Shaping a nanobody against PemK

The starting design is a nanobody modelled against the growth inhibitor PemK from Arcobacteraceae, with all three CDR loops touching the target. None of these binders has been made or assayed, so every structure and outcome is a prediction.

Target: MNILQYNIYTFNSENSEEMIYAVVLSPNEMNEVLKTVIVAPLCNQCDITPTTFLIDDITRVRLDQITTIEKINVDNYIAKINDSQIQKIKNTLDEMLIK

Starting design: QVQLQESGGGLVQAGGSLRLSCATSTHISSLKNVAWFRQAPGKEREFVAVLTNILSLTDYANSVKNRFTISRDNAKNTVYLQMNSLKPEDTAVYYCAARDSYPRSYSEETFKNWGQGTQVTVSS

The two are predicted to dock like this:
């Protein structure tokens, strides 16, 4: 499966039966060659903070919980986020990690 | 403990429509899946539809696909099942169920909270 930046996938959890919903943050050049991808998990119950925000009426993205997942654990493609959501993610990562 | 209460069942002629409601005792966003199951007389309880509280994803049993629609209203803490083009074989007790996990299957064993059920009867 081609795993694309700023697309949402489900991933198998190695330690539970629970599926992980996450947006891919790693660039496609890395996604093509490495065994892993860098993702931010989604949630429906986590608190809104400067690094955790809504992408629709119920779904939050957790940028403070960025993690690495092996590509073999990818399950299904779900959706692509829109340009406005991408820009908010980029700006937040810039503030958290670059500046 | 989450409490679930179904309503909206009744008697309807074949080809008709009903909307079932499942009121939850907590914010609907505090649940990961809310689903509808049904049990016809003498049969096992079977999966009907599920709503996932990530991206509002939905899925349906093949027997009801394109006839039934699951939806939610967050302000009312309610999940709905719109049932159109009803057939006599849709006659069953309909149960609302919830779980706080995203397991791979929709097996009834994965759902921890259940309502009491509401009867739907479709006459020919």
């Amino acid at each position: 499966m081609n795993i694309l930046q700023y697309n949402i996938y489900t991933f198998n959890s190695e330690n539970s039966e629970e599926m992980i919903y996450a947006v891919v943050l790693s660039p496609n050049e890395m996604n093509e060659v490495l065994k892993t991808v860098i993702v931010a998990p989604l949630c429906n119950q986590c608190d809104i903070t400067p690094t955790t925000f809504l992408i629709d009426d119920i779904t939050r993205v957790r940028l403070d919980q960025i993690t690495t997942i092996e590509k073999i654990n990818v399950d299904n493609y779900i959706a692509k986020i829109n340009d406005s959501q991408i820009q908010k993610i980029k700006n937040t990562l810039d503030e958290m990690l670059i500046k | 403990q989450v409490q679930l209460q179904e309503s909206g069942g009744g008697l309807v002629q074949a080809g008709g429509s009903l909307r079932l409601s499942c009121a939850t005792s907590t914010h609907i966003s505090s649940l990961k899946n809310v689903a509808w199951f049904r049990q016809a007389p003498g049969k096992e309880r079977e999966f009907v539809a599920v709503l996932t509280n990530i991206l509002s994803l939905t899925d349906y049993a093949n027997s009801v696909k394109n006839r039934f629609t699951i939806s939610r209203d967050n302000a009312k803490n309610t999940v709905y099942l719109q049932m159109n083009s009803l057939k006599p074989e849709d006659t069953a007790v309909y149960y609302c169920a919830a779980r706080d996990s995203y397991p791979r299957s929709y097996s009834e064993e994965t759902f921890k909270n259940w309502g009491q059920g509401t009867q739907v009867t479709v006459s020919s």

Residues are numbered sequentially along each chain, without an antibody scheme, and belong to the binder unless marked as the target's. CDR1 lies along target Asn44 and Gln45. In CDR2, Ile54, Leu55 and Leu57 cover a largely hydrophobic patch including target Ile8, Tyr21, Leu42 and Ile78. CDR3 meets the strand carrying target Met19, while framework Arg72 forms a salt bridge with target Asp57. Each candidate is built from, and compared with, the best design so far.

1. Q: How do glutamine in place of Ser30, asparagine in place of Leu31 and glutamine in place of Ile54 affect recognition of the target? A: Predicted recognition suffers badly, and no reliable pose emerges. The first two positions made backbone hydrogen bonds to target Gln45 and Asn44, while Ile54 nestled against target Tyr21, Leu42, Cys43 and Thr59. A polar amide may suit that greasy spot poorly, though the three mutations cannot be separated.

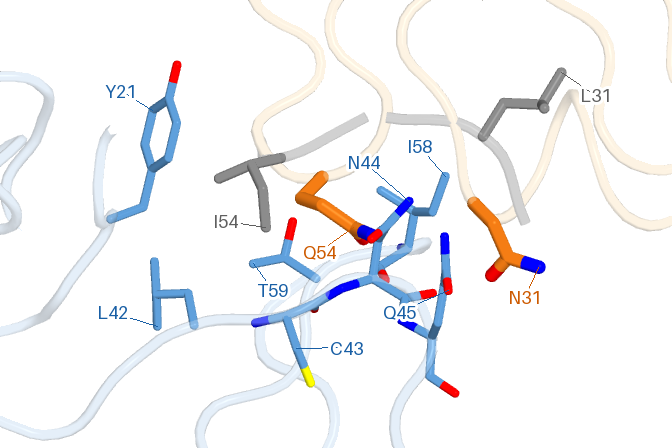
Gln54 and Asn31, laid onto the earlier pose near target Tyr21, Leu42 and Asn44, with old side chains gray, new ones orange and target residues blue. Throughout, dashed lines are the polar contacts of just the one model drawn; the text counts only contacts that most of the models share.

2. Q: Suppose phenylalanine stood in place of Leu55. Would the binder be poorer? A: Yes, far poorer by prediction, with no convincing placement. Leu55 rests against target Ile8 and Thr59, also making a backbone hydrogen bond to the latter. Phenylalanine is still hydrophobic, so its bulk or shape is the likely problem.

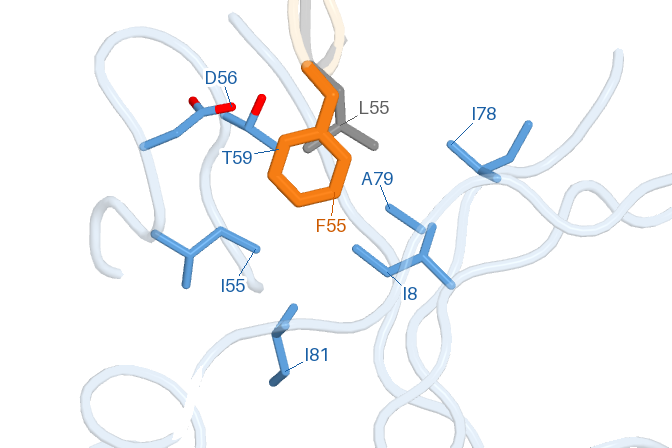
Phenylalanine in place of Leu55, near target Ile8 and Thr59.

3. Q: Are aspartate in place of Ser30, leucine in place of Ile54 and glycine in place of Ser56 tolerated without loss of affinity? A: No, predicted affinity falls. Asp30 keeps the backbone bond to target Gln45, Leu54 keeps its neighbours and adds target Asn44, and Gly56 gives up only a glancing touch. These contacts do not explain the decline.

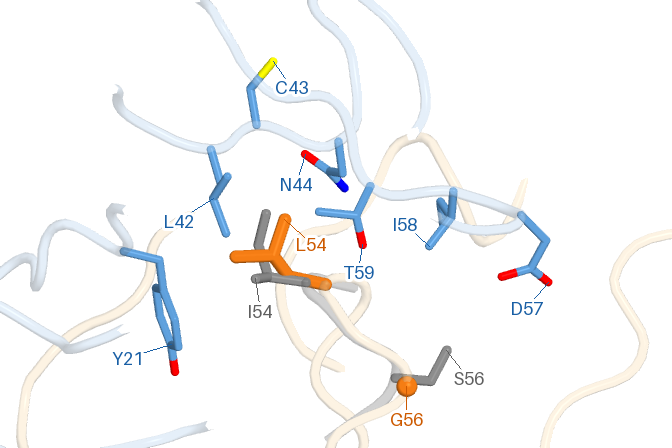
Leu54 and Gly56, with target Tyr21, Leu42, Asn44 and Asp57.

4. Q: What does arginine in place of CDR3's Tyr102 do to recognition? A: Modelled recognition suffers. Arginine preserves the backbone pairing with target Met19 and the contact with target Tyr21, adding hydrogen bonds to target Glu18 and Asn44. However, Asp100 loses its bond to target Gln45, and Asn53 leaves target Ile58. An aromatic ring may sit better against the target's tyrosine than a flexible, charged chain.

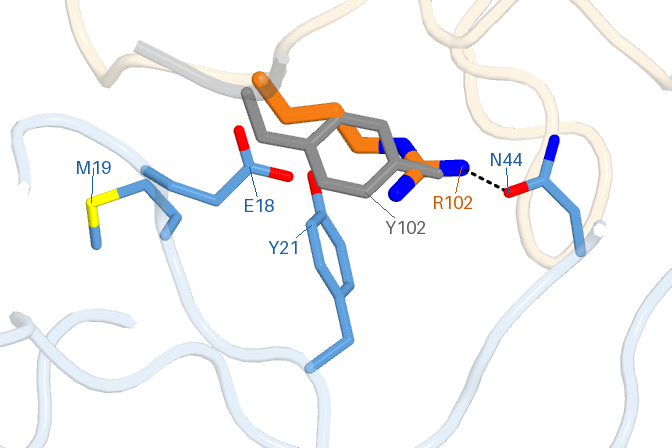
Arginine in place of Tyr102, with target Glu18, Met19, Tyr21 and Asn44.

5. Q: Suppose we had valine in place of Asn53, arginine in place of Ser56 and glutamine in place of Leu57. Would binding weaken? A: No, it is expected to be about as good. Val53 keeps target Ile58 but leaves target Asn44, Gln57 still touches target Ile78, and Arg56 gains a salt bridge to target Asp57. Two hydrogen bonds to target Gln45 disappear, perhaps cancelling the gain. The starting design stays.

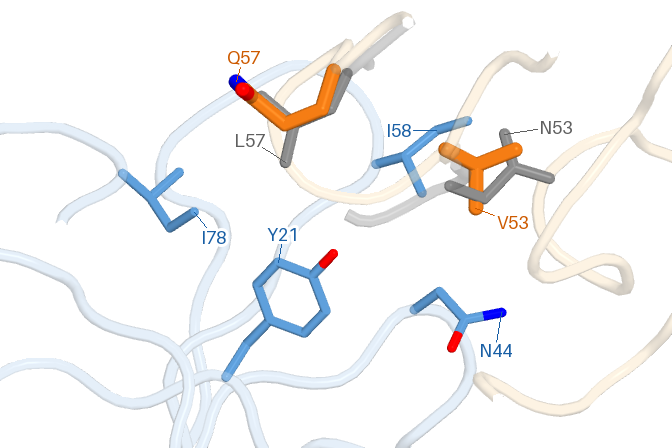
Val53 and Gln57, with target Tyr21, Asn44, Ile58 and Ile78.

6. Q: Is phenylalanine in place of Leu57 tolerated? A: No, predicted affinity drops sharply, and the pose becomes uncertain. Leu57 leans on target Ile78. Since glutamine was accommodated here alongside other mutations, the trouble is probably the large, rigid ring.

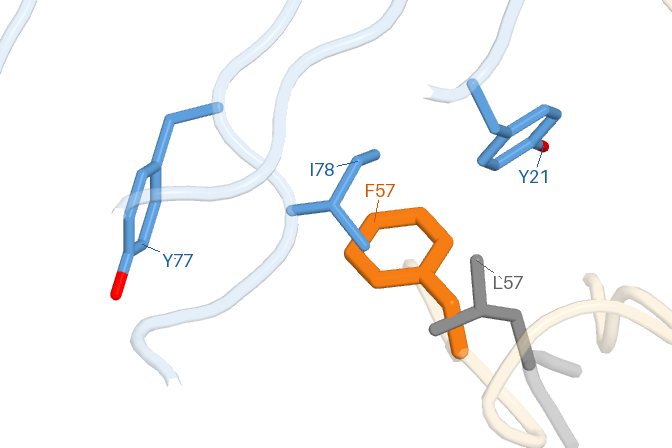
Phenylalanine in place of Leu57, near target Tyr21, Tyr77 and Ile78.

7. Q: How does methionine in place of Ile54 affect recognition? A: Computed recognition looks essentially the same. Methionine touches the same target residues, Tyr21, Leu42, Cys43 and Thr59, suggesting that a flexible hydrophobic chain can serve here too. Isoleucine is retained.

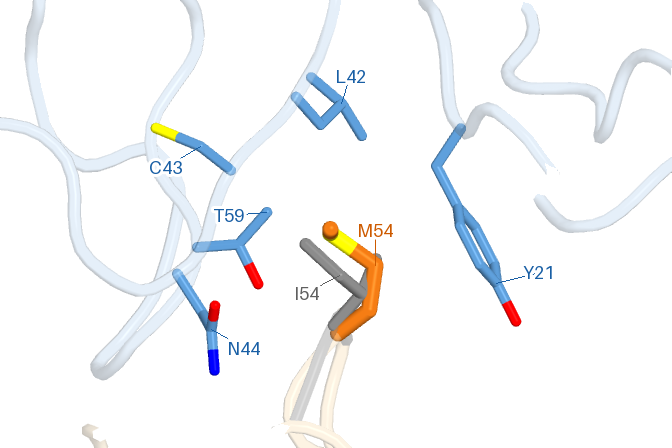
Methionine in place of Ile54, with target Tyr21, Leu42, Cys43 and Thr59.

8. Q: Suppose we had threonine in place of Ser29, tyrosine in place of Leu31 and asparagine in place of Asp100. Would the binder be poorer? A: No, it is predicted to be better. Positions 29 and 31 keep their backbone bonds to target Asn44, and Thr29 still touches target Ile58. Asn100 has no lasting contact here, whereas aspartate bonded to target Gln45. The contacts leave the gain unexplained, and all three mutations go forward.

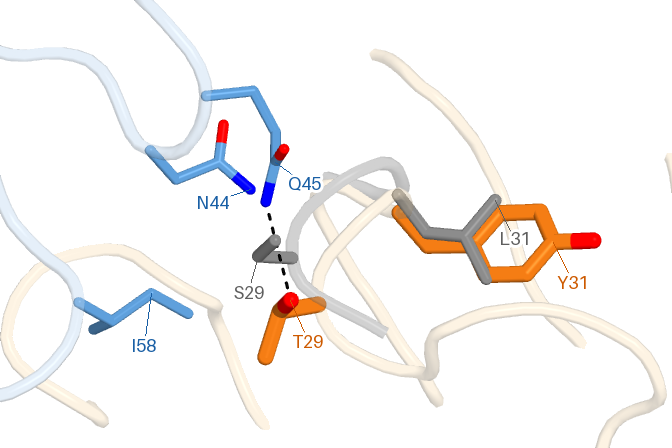
Thr29 and Tyr31, with target Asn44, Gln45 and Ile58.

9. Q: Is leucine in place of Asn53 tolerated? A: Yes, and predicted affinity even improves. Leucine stays against target Ile58 and trades packing on target Asn44 for a backbone hydrogen bond to it. Leu57 also reaches target Tyr21, although Lys32 loses its salt bridge to target Glu18. A hydrophobic side chain plausibly suits the target's isoleucine better than an amide does. This becomes the best design so far.

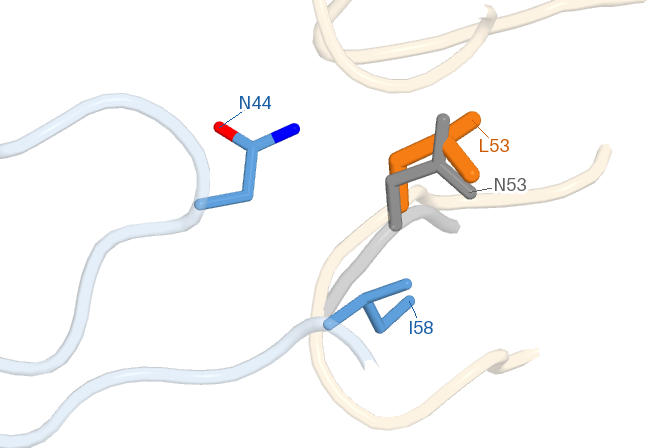
Leucine in place of Asn53, with target Asn44 and Ile58.

10. Q: What happens to recognition with serine in place of Tyr31, alanine in place of Asn33 and arginine in place of Pro103? A: Modelled recognition improves. Ser31 keeps the backbone bond to target Asn44, and position 33 remains without a stable contact. Where proline had no regular partner, Arg103 lies against target Glu17 and forms a salt bridge, while Tyr102 loses a backbone bond to target Glu18. The charge pairing may help, but the credit belongs to the trio, which is kept.

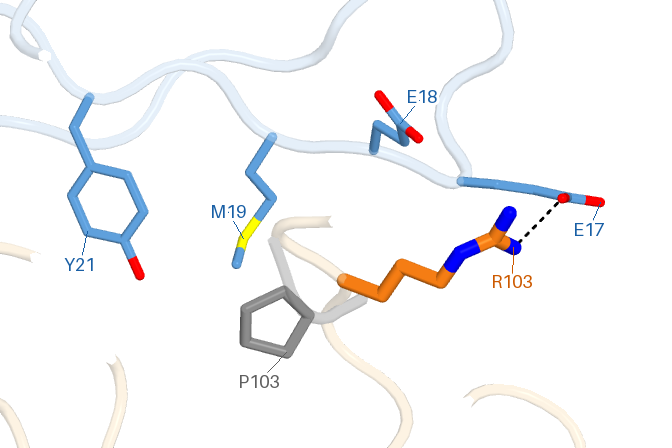
Arginine in place of Pro103, with target Glu17, Glu18 and Met19.

11. Q: Suppose phenylalanine stood in place of Leu53. Would binding weaken? A: No, it is predicted to be about as good. The ring touches target Ile58 and Asn44, although backbone bonds from position 53 to target Asn44 and from Thr29 to target Gln45 disappear. There seems to be room for a larger hydrophobic group, but no benefit. Leucine stays.

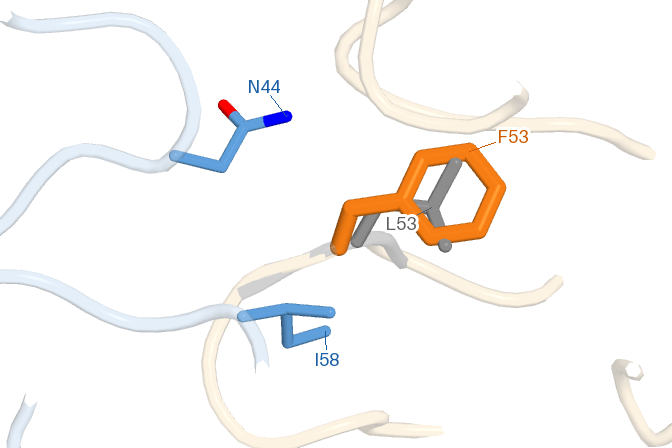
Phenylalanine in place of Leu53, with target Asn44 and Ile58.

12. Q: Are serine in place of Thr29, asparagine in place of Ser30 and glutamine in place of Lys32 tolerated? A: No, computed affinity is reduced. Asn30 keeps its backbone bond to target Gln45, but position 29 loses its own, and Gln32 only grazes that residue where lysine rested against it. Leu53 also loses its bond to target Asn44, and Leu57 leaves target Tyr21. Together, the mutations appear to loosen the hold on this target loop.

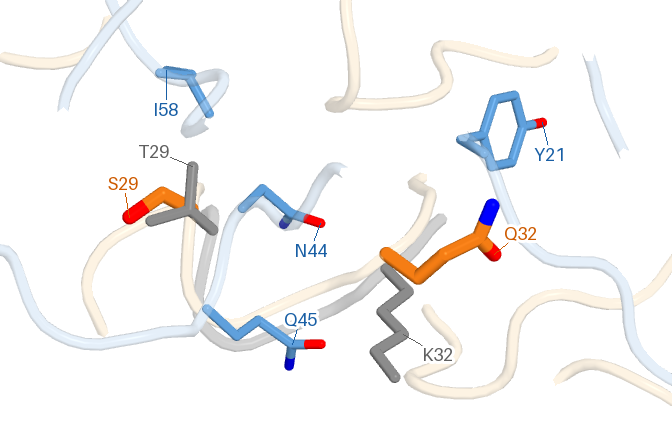
Ser29 and Gln32, with target Tyr21, Asn44, Gln45 and Ile58.

13. Q: How does histidine in place of Arg103 affect recognition? A: Predicted recognition is essentially unchanged. Histidine still lies against target Glu17, with a hydrogen bond replacing the salt bridge, so a full positive charge seems unnecessary. Arginine is retained.

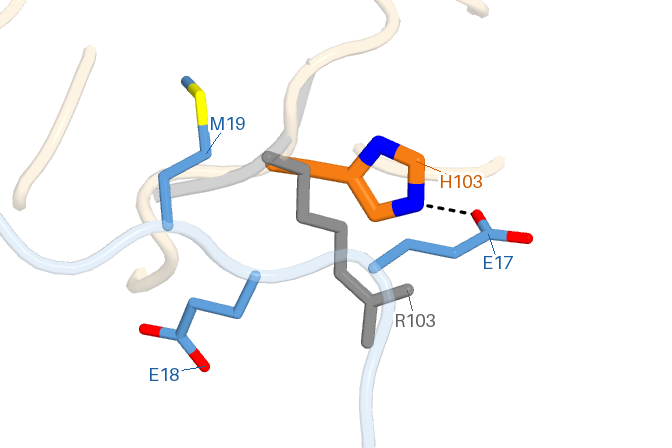
Histidine in place of Arg103, with target Glu17, Glu18 and Met19.

14. Q: Suppose proline stood in place of Ser101. Would the binder be poorer? A: Yes, much poorer in the model. Proline presses against target Glu18, which serine only brushed. However, target Gln45 loses both its contact with Lys32 and a hydrogen bond that Asn100 makes in the best design so far. Proline's constrained backbone may distort CDR3 beside the Tyr102 pairing.

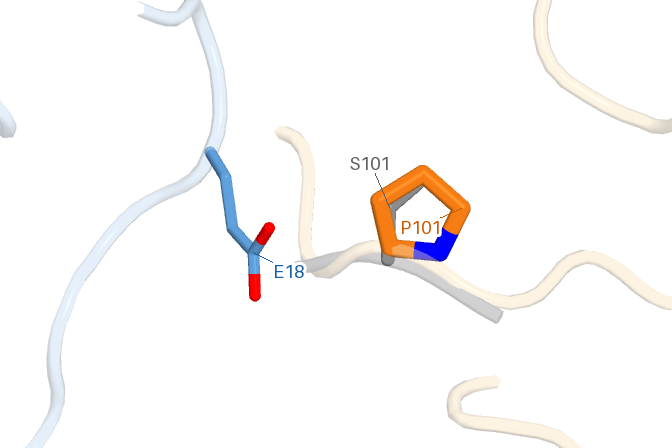
Proline in place of Ser101, with target Glu18.

15. Q: Are arginine in place of Leu53, glutamate in place of Ser101 and phenylalanine in place of Tyr102 tolerated? A: No, predicted affinity falls steeply, with no dependable pose. Arginine brings charge toward hydrophobic target Ile58, glutamate may repel target Glu18, and phenylalanine lacks the hydroxyl that presumably bonds to target Asn44. Any of these could contribute.

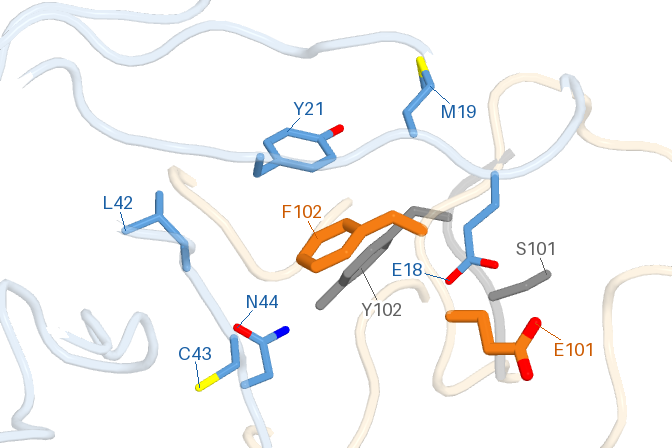
Phe102 and Glu101, near target Glu18, Met19, Tyr21 and Asn44.

16. Q: What do isoleucine in place of Leu55, methionine in place of Arg103 and threonine in place of Arg104 do to recognition? A: Computed recognition suffers greatly, and the binder cannot be placed reliably. Leu55 fitted against target Ile8, Leu42 and Thr59, where isoleucine branches differently. The arginines formed salt bridges to target Glu17 and Asp75, with Arg104 also engaging target Asn12 and Met19. Altered shape, lost charge or both could be responsible.

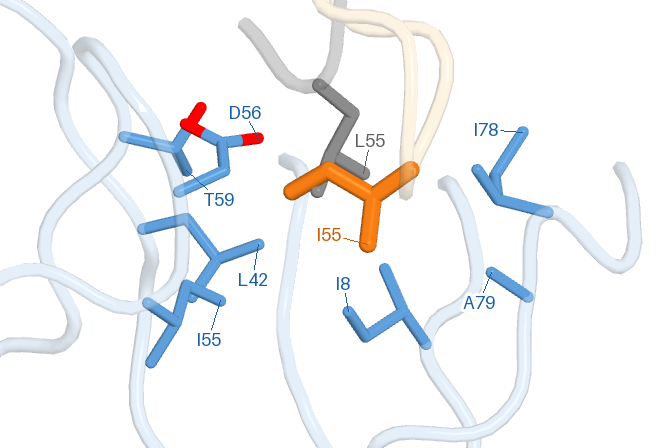
Isoleucine in place of Leu55, near target Ile8, Leu42 and Thr59.

The best design overall is candidate 10, predicted to bind far better than the start, with a confidently modelled interface. It differs by Thr29, Ser31, Ala33, Leu53, Asn100 and Arg103.

Final design: QVQLQESGGGLVQAGGSLRLSCATSTHITSSKAVAWFRQAPGKEREFVAVLTLILSLTDYANSVKNRFTISRDNAKNTVYLQMNSLKPEDTAVYYCAARNSYRRSYSEETFKNWGQGTQVTVSS

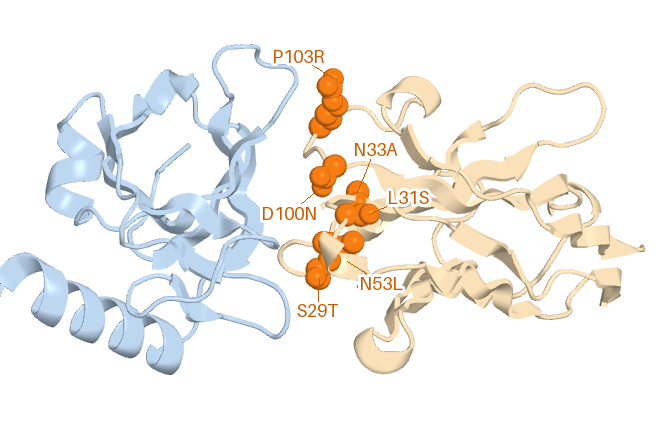
The final complex, with the target pale blue, the binder pale orange and side chains that differ from the start as orange spheres.

So what does PemK want? The predictions favor a well-fitted hydrophobic CDR2: leucine or phenylalanine at 53 against target Ile58, isoleucine or methionine at 54 against target Tyr21 and Leu42, and leucines at 55 and 57 against target Ile8 and Ile78. CDR1 holds target Asn44 and Gln45 largely through backbone hydrogen bonds, and the favored version has Thr29, Ser30, Ser31 and Lys32.

In CDR3, the predictions favor tyrosine at 102 and arginine or histidine at 103, facing target Glu17. Arg104 and framework Arg72 pair with target Asp75 and Asp57, though neither was mutated alone. The clearest things to avoid are phenylalanine at 55 or 57, proline at 101 and arginine at 102. Glutamine at 54 and arginine at 53 are also suspect, but appeared only alongside other mutations.